The starting design is a 93-residue minibinder that sits against a mostly helical patch of a DUF86 domain-containing protein from Mycobacteriales. All structures here are computer models, and all effects on binding are predicted from them rather than measured.

Target sequence: MMTIDAGRRASSYKPATLDKFLAAPIIQDAVCMRLQEMGENLSKIRRNFPDYFQRVHSGSWNKLIGLRNIISHGYGEVDMEIVWEILEEHLDALITELEKLVAD

Starting binder: SLSEEEKLLLAAKEIAEATQRAAKRGASEERIKRVAPQQAAILSGGDDEEYYYDYYGYGYSPEYANLVDKVLEKLFAGYSLSSDPKELAKQLQ

Predicted starting complex, target first:
Amino acid sequence: MMTIDAGRRASSYKPATLDKFLAAPIIQDAVCMRLQEMGENLSKIRRNFPDYFQRVHSGSWNKLIGLRNIISHGYGEVDMEIVWEILEEHLDALITELEKLVAD
Amino acid sequence: SLSEEEKLLLAAKEIAEATQRAAKRGASEERIKRVAPQQAAILSGGDDEEYYYDYYGYGYSPEYANLVDKVLEKLFAGYSLSSDPKELAKQLQ
């Protein structure tokens, strides 16, 4: 499951604190690449399987899709504290949701 | 499931929280102005083909445009925005 693998990699890159994340552009780039990959795959599910998406998605799915859109718009302008909020508050829950869907 | 009004209240809360955190962190005025529309775009969930709206080119629904404008107006006027959605809604009127 490529989306779950991208999520696990992004979660593994997460440093201990926001301050460490803001100071580490290589980590920022790696995280954003993985989150953009996740958001792209979730966006494909929404486009290609809209009834399925409506049944299974959560707010975390929408946030990853939206994050992918702002990254694609202009990565250099993206606020890394918004990215951190998604890492800290949404990513692990989304991975768990996706793992449950695959196990079914 | 949340009503449209409840979704709007939660969106206001998330936009205000993200933007206020950037301001408290000491972000530049230019960065603060980008945070509110970026959060609004995230909350729109990539439904931006229909919403070409924003000085910076971020697409989001029209009702979020008022939230973005009001949050920025209040923060640059020096207000502290409430974490309670109902009180925040009063502040953004």
């Amino acid at each position: 499951m490529m989306t779950i693998d991208a999520g696990r990699r992004a979660s593994s890159y997460k440093p201990a604190t926001l301050d460490k994340f803001l100071a580490a552009p290589i980590i920022q780039d790696a995280v954003c690449m993985r989150l953009q990959e996740m958001g792209e795959n979730l966006s494909k599910i929404r486009r290609n399987f809209p009834d399925y998406f409506q049944r299974v998605h959560s707010g975390s799915w929408n946030k990853l899709i939206g994050l992918r859109n702002i990254i694609s718009h202009g990565y250099g302008e993206v606020d890394m504290e918004i990215v951190w909020e998604i890492l800290e508050e949404h990513l692990d829950a989304l991975i768990t949701e996706l793992e449950k869907l695959v196990a079914d | 499931s949340l009503s449209e009004e409840e979704k709007l209240l939660l969106a206001a809360k998330e936009i205000a929280e993200a933007t206020q955190r950037a301001a408290k962190r000491g972000a530049s005025e230019e960065r603060i102005k980008r945070v509110a529309p970026q959060q609004a775009a995230i909350l729109s969930g990539g439904d931006d083909e229909e919403y070409y709206y924003d000085y910076y080119g971020y697409g989001y629904s029209p009702e979020y445009a008022n939230l973005v404008d009001k949050v920025l107006e209040k923060l640059f006027a020096g207000y502290s925005l409430s974490s309670d959605p109902k009180e925040l809604a009063k502040q953004l009127q």

The binder's second helix lays Q38 and I42 against target I70 and its neighbours. Around them, binder R21, R25 and R34 pair with target glutamates, while binder Y58 rests on target I70 and H73. Each candidate mutates the best design so far, called the parent. Residues belong to the binder unless marked as the target's.

## Candidate 1

What do Q39->T, I42->Y and D47->P do together? Q39 hydrogen-bonds to target E85, I42 lies against target K63, L67 and I70, and D47 pairs with target R46.

The result is a predicted loss. Y42 shifts toward target I82, E85 and I86, T39 grazes target I82, and P47 meets target N69. Losing the polar links and the grip on target I70 probably outweighs these additions.

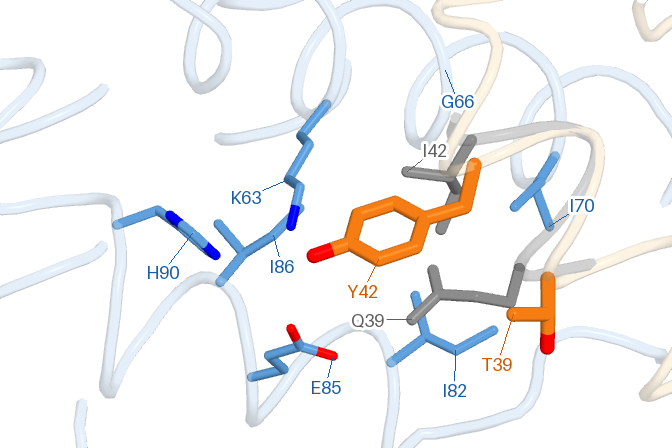
I42->Y and Q39->T near target K63, I70, I82 and E85, with old side chains gray, new ones orange and target residues blue. The close-ups each come from a single predicted structure, whose polar contacts are dashed; the text counts only contacts that most of the models share.

## Candidate 2

Do E63->S and A77->G matter? Neither third-helix position has a steady contact with the target.

This candidate outperforms in silico and becomes the parent. Both sites remain off the interface, but I42 now reaches target I82, so the benefit may be indirect.

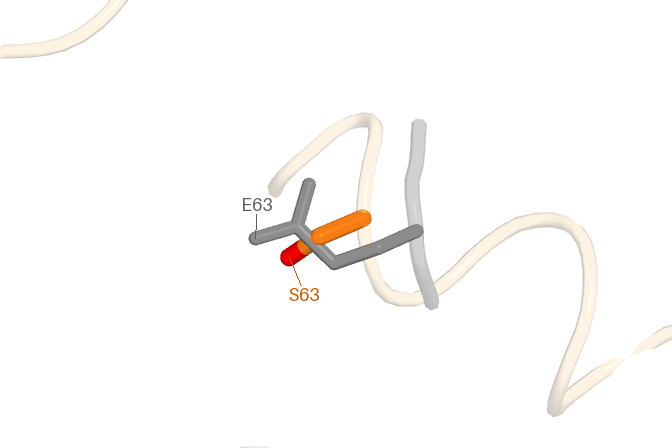
E63->S, with no target residue close enough to draw.

## Candidate 3

What follows from E29->K and P37->A? Both sit in the second helix without a regular target partner.

The pair is predicted to weaken binding and is dropped. Neither new residue engages the target, yet I42 loses touch with target I82 and I86, perhaps through a shift of the helix.

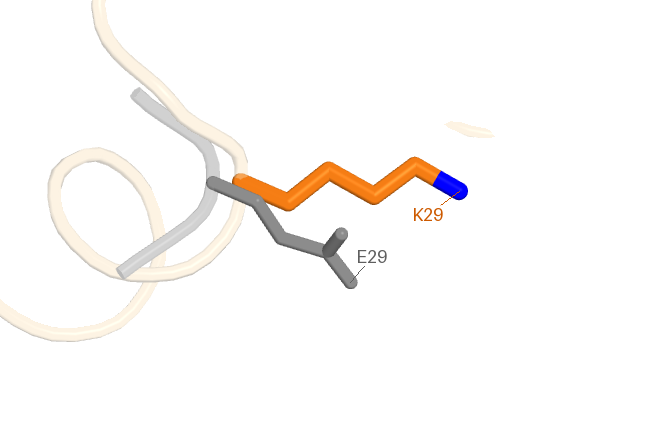
E29->K, with no target residue in range.

## Candidate 4

How do R34->Y and G57->V fare? R34 forms a salt bridge with target E77, and G57 brushes target H73.

A large predicted loss follows, and the binder cannot be placed reliably. Tyrosine gives up the positive charge, and valine may crowd a site suited to glycine. The parent stays.

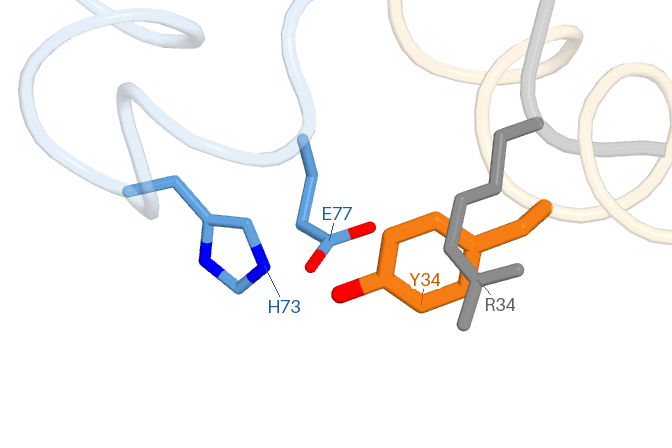
R34->Y laid onto the parent's pose, near target H73 and E77.

## Candidate 5

What about P37->A, G45->A and Y52->V? Only G45 engages the target, through a backbone hydrogen bond to target R46.

The set is predicted to be advantageous and is carried forward. A45 keeps that bond and adds contact with target I65, while I42 trades target I82 and I86 for target G66. Alanine may fill a small gap and steady the helix, though no mutation can be credited alone.

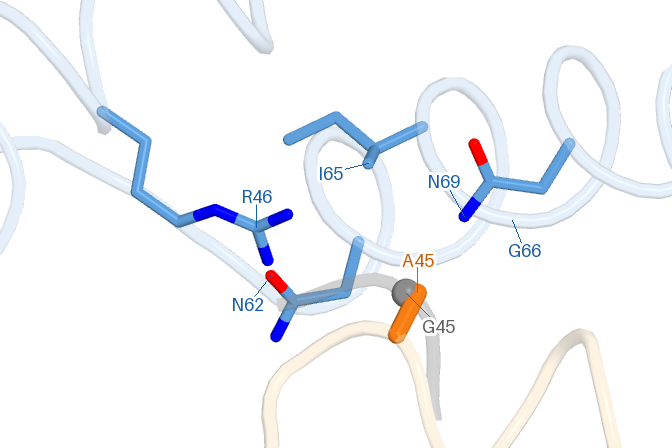
G45->A beside target R46, N62 and I65.

## Candidate 6

What is the effect of R21->K with Y58->R? R21 bridges to target E81 and E85, and Y58 leans on target I70 and H73.

The candidate badly underperforms in silico, with no dependable binding arrangement, and is discarded. Lysine keeps the charge but lacks arginine's reach and forked tip, while R58 gives up an aromatic ring. Either could matter.

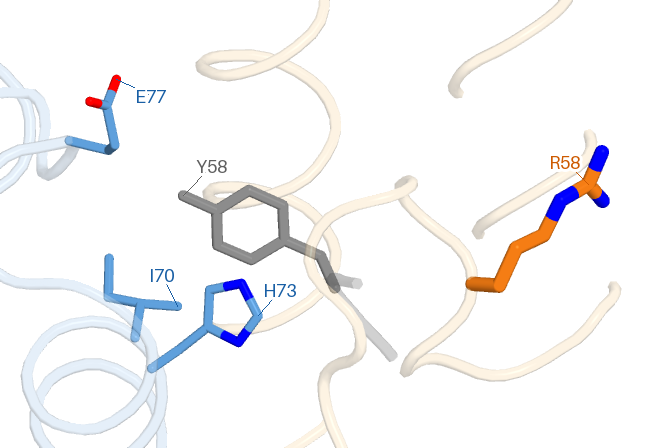
Y58->R overlaid on the parent's pose, near target I70, H73 and E77.

## Candidate 7

How does the interface respond to R21->N and R25->N? Between them, these first-helix arginines form salt bridges with target D79, E81 and E85.

Binding is predicted to weaken sharply, so the parent stands. N21 only skims target E81, N25 hydrogen-bonds to it, and R31 switches from target E77 to target D79. Short, neutral amides seem a poor match for this acidic patch.

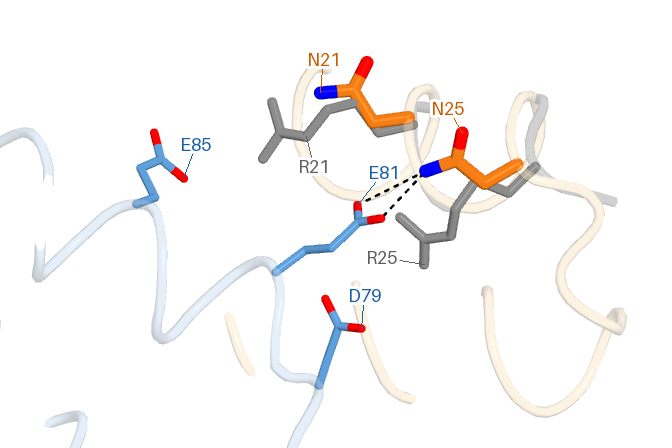
R21->N and R25->N facing target D79, E81 and E85.

## Candidate 8

What happens with R31->Y and Q38->Y? R31 pairs with target E77. Q38 nestles against target I70 and V78 and hydrogen-bonds to the target backbone at E77 and D79.

The mutations are predicted to be very damaging and are not kept. The modelled placement is uncertain, but bulky rings probably cannot reproduce the salt bridge and backbone bonds.

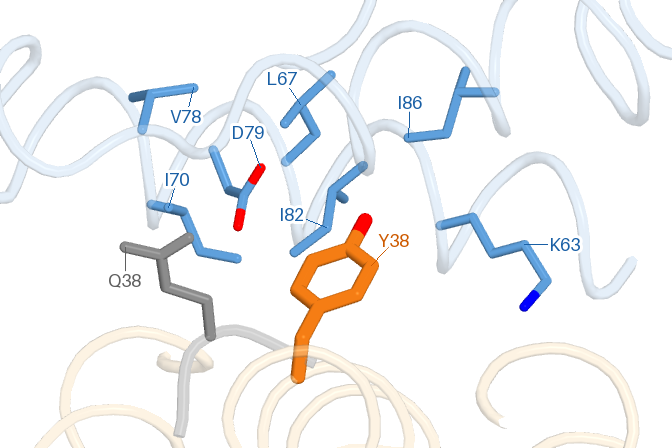
Q38->Y among target I70, V78, D79 and I82.

## Candidate 9

Where do A45->E and E50->V lead? A45 touches target R46 and I65, while E50 lies in a loop with no steady partner.

They bring a predicted loss and are set aside. E45 nevertheless gains a salt bridge to target R46, a hydrogen bond to target N69, and contact with target N62 and G66. These contacts do not explain the result, though partly burying a charge may be costly.

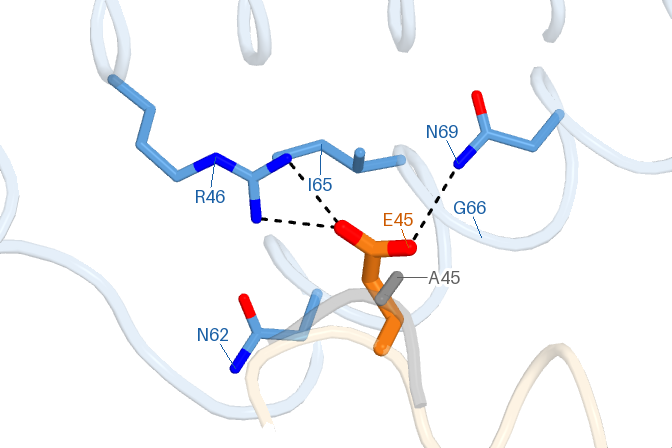
A45->E beside target R46, N62, I65 and N69.

## Candidate 10

How do V35->Y and Q38->R compare with the parent? V35 rests on target D79, and Q38 holds the backbone of the same target loop.

They underperform by a wide margin in silico, leaving no trustworthy placement and the parent unchanged. Both replacements are larger and may obstruct the close approach to that loop.

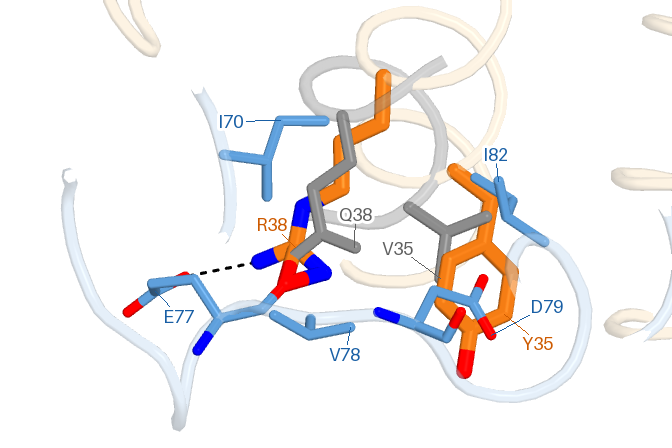
Q38->R and V35->Y near target E77, V78 and D79.

## Candidate 11

What comes of R21->P, Q39->N and I42->L? R21 pairs with target E81 and E85, Q39 now makes only glancing contacts, and I42 covers target K63, G66, L67 and I70.

The predicted loss is large, the complex is poorly defined, and the trio is dropped. Proline removes a charge and may distort the first helix, although the other mutations could contribute.

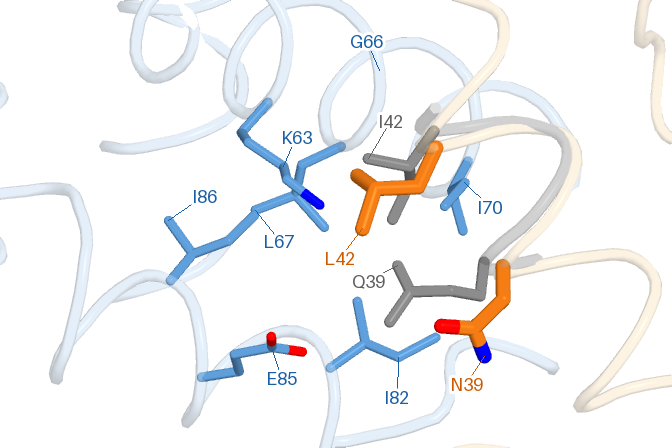
I42->L and Q39->N near target K63, L67, I70 and E85.

## Candidate 12

What do E14->Q, R25->A and L43->I change? E14 forms a salt bridge with target K63, which L43 grazes, and R25 pairs with target D79 and E81.

The combination is predicted to be damaging, and the parent remains. Q14 still hydrogen-bonds to target K63 and I43 still grazes it, but A25 has no lasting contact. The missing salt bridges are the likely cost.

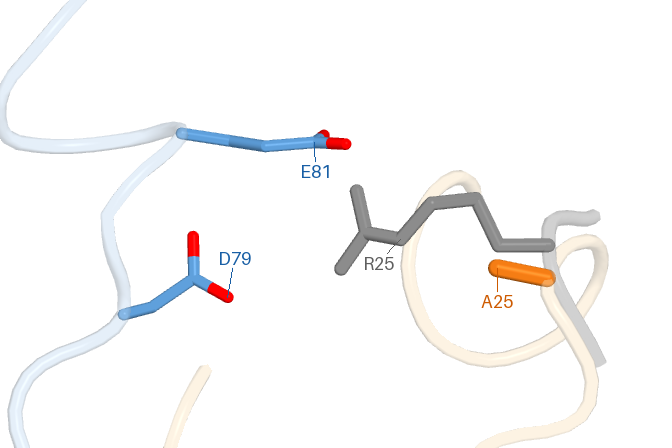
R25->A opposite target D79 and E81.

## Candidate 13

How does I42->E fare alongside G57->Q? I42 sits against target L67, I70 and their neighbours, while G57 lightly touches target H73.

A steep predicted loss rules the pair out, and no reliable arrangement emerges. Placing a carboxylate against a nonpolar surface is a plausible cause, as is replacing the flexible glycine.

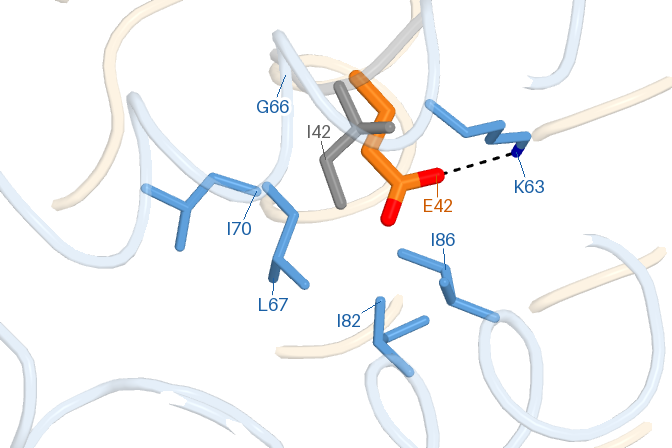
I42->E among target K63, L67, I70 and I82.

## Candidate 14

Do Y64->K and N66->S make a difference? Both lie in the third helix, without steady target contacts.

They are predicted to strengthen binding, and this candidate becomes the parent. Neither new side chain engages the target, so the contacts leave the gain unexplained.

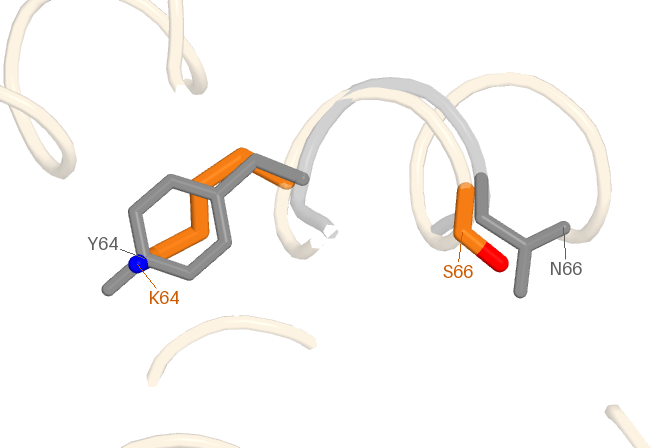
Y64->K and N66->S, with no target residue near enough to show.

## Candidate 15

What results from E5->R with I42->L? E5 is off the interface, while I42 still covers target K63, G66, L67 and I70.

The candidate strongly underperforms in silico and is dropped. L42 keeps those partners and adds target I86, but Q39 loses its bond to target E85 and Y58 leaves target I70. Leucine's different branching may reseat the binder, though an effect of R5 cannot be excluded.

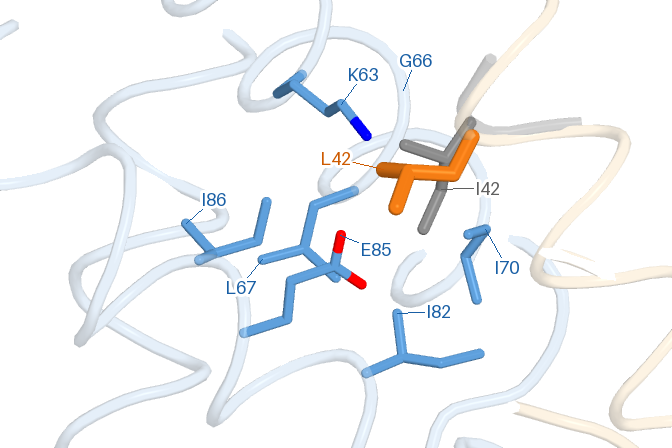
I42->L near target K63, L67, I70 and I86.

## Candidate 16

What about I42->S and Y56->W? I42 lies at the centre of the interface, and Y56 has a backbone hydrogen bond with target H73.

Much weaker binding is predicted, with no credible placement, so the parent is retained. Serine probably leaves the nonpolar patch uncovered, and tryptophan may disturb its own loop.

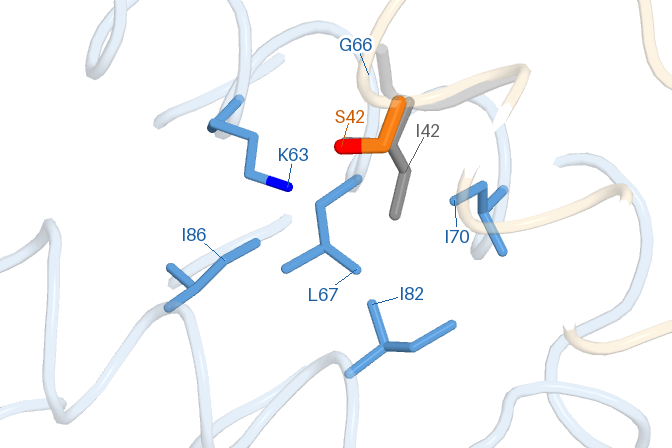
I42->S facing target G66, L67 and I70.

## Candidate 17

How do A41->I and A45->D play out? A41 just reaches target I70, while A45 bonds through its backbone to target R46 and now rests on target N62.

The pair is predicted to be highly damaging and is not adopted. I41 presses on target G66 and I70, and D45 forms a salt bridge with target R46. However, Q39 parts from target E85 and Y58 from target I70, suggesting that the added bulk displaces contacts elsewhere.

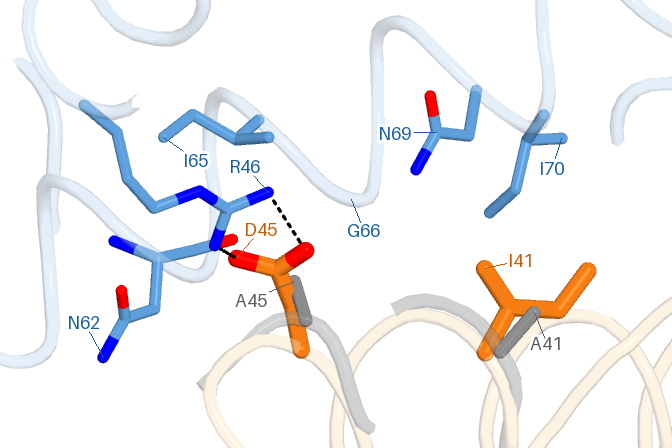
A45->D and A41->I near target R46, G66 and I70.

## Candidate 18

What happens with R21->K and D47->L? In this parent, R21 pairs with target E81, and D47 has no steady partner.

The outcome is a large predicted loss with an uncertain binding geometry, and the parent holds. Both candidates containing K21 fare poorly, hinting that arginine's shape matters as well as its charge, although neither isolates it.

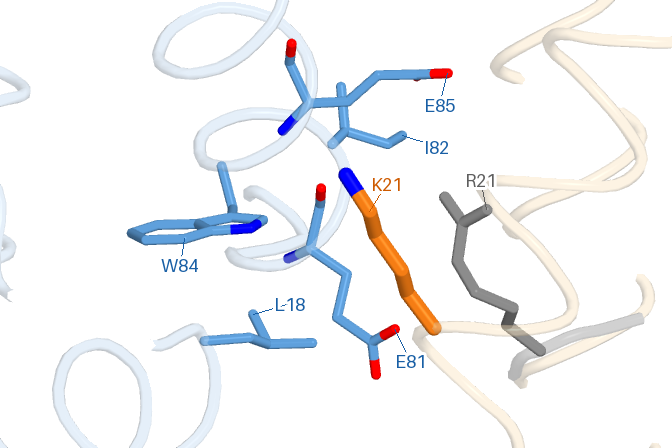
R21->K laid onto the parent's pose, near target E81, I82 and E85.

## What the target favors

The best design is candidate 14, which far outperforms the start in silico. It carries P37->A, G45->A, Y52->V, E63->S, Y64->K, N66->S and A77->G. Of these positions, only 45 steadily touches the target.

Final binder: SLSEEEKLLLAAKEIAEATQRAAKRGASEERIKRVAAQQAAILSAGDDEEYVYDYYGYGYSPSKASLVDKVLEKLFGGYSLSSDPKELAKQLQ

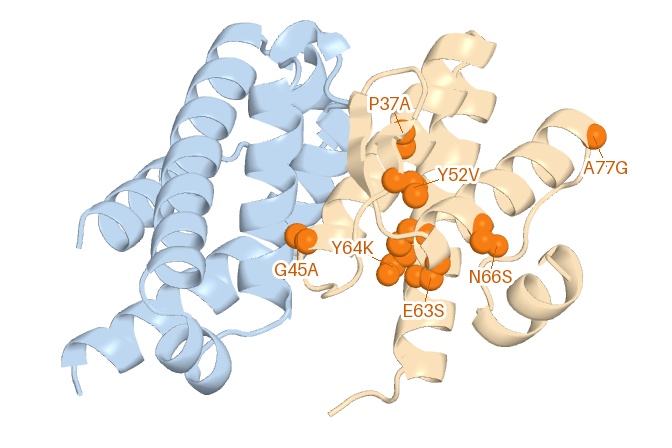
The final complex, with the target pale blue, the binder pale orange and side chains that differ from the start as orange spheres.

Because mutations come in groups, lessons about single positions are inferences. At the centre, the predictions favor isoleucine at 42 against target K63, G66, L67 and I70, flanked by small residues at 41 and 45. They favor glutamine at 38 to bond with the target backbone at E77 and D79, a compact valine at 35, and an aromatic ring at 58 over target I70 and H73.

Around this core, they favor arginines at 21, 25, 31 and 34 facing target E77, D79 and E81, supported by E14 on target K63 and Q39 on target E85. They disfavor shortening or neutralizing those arginines, enlarging positions 38 or 57, replacing I42 even with leucine, and placing an acid at 45, even when it adds a salt bridge.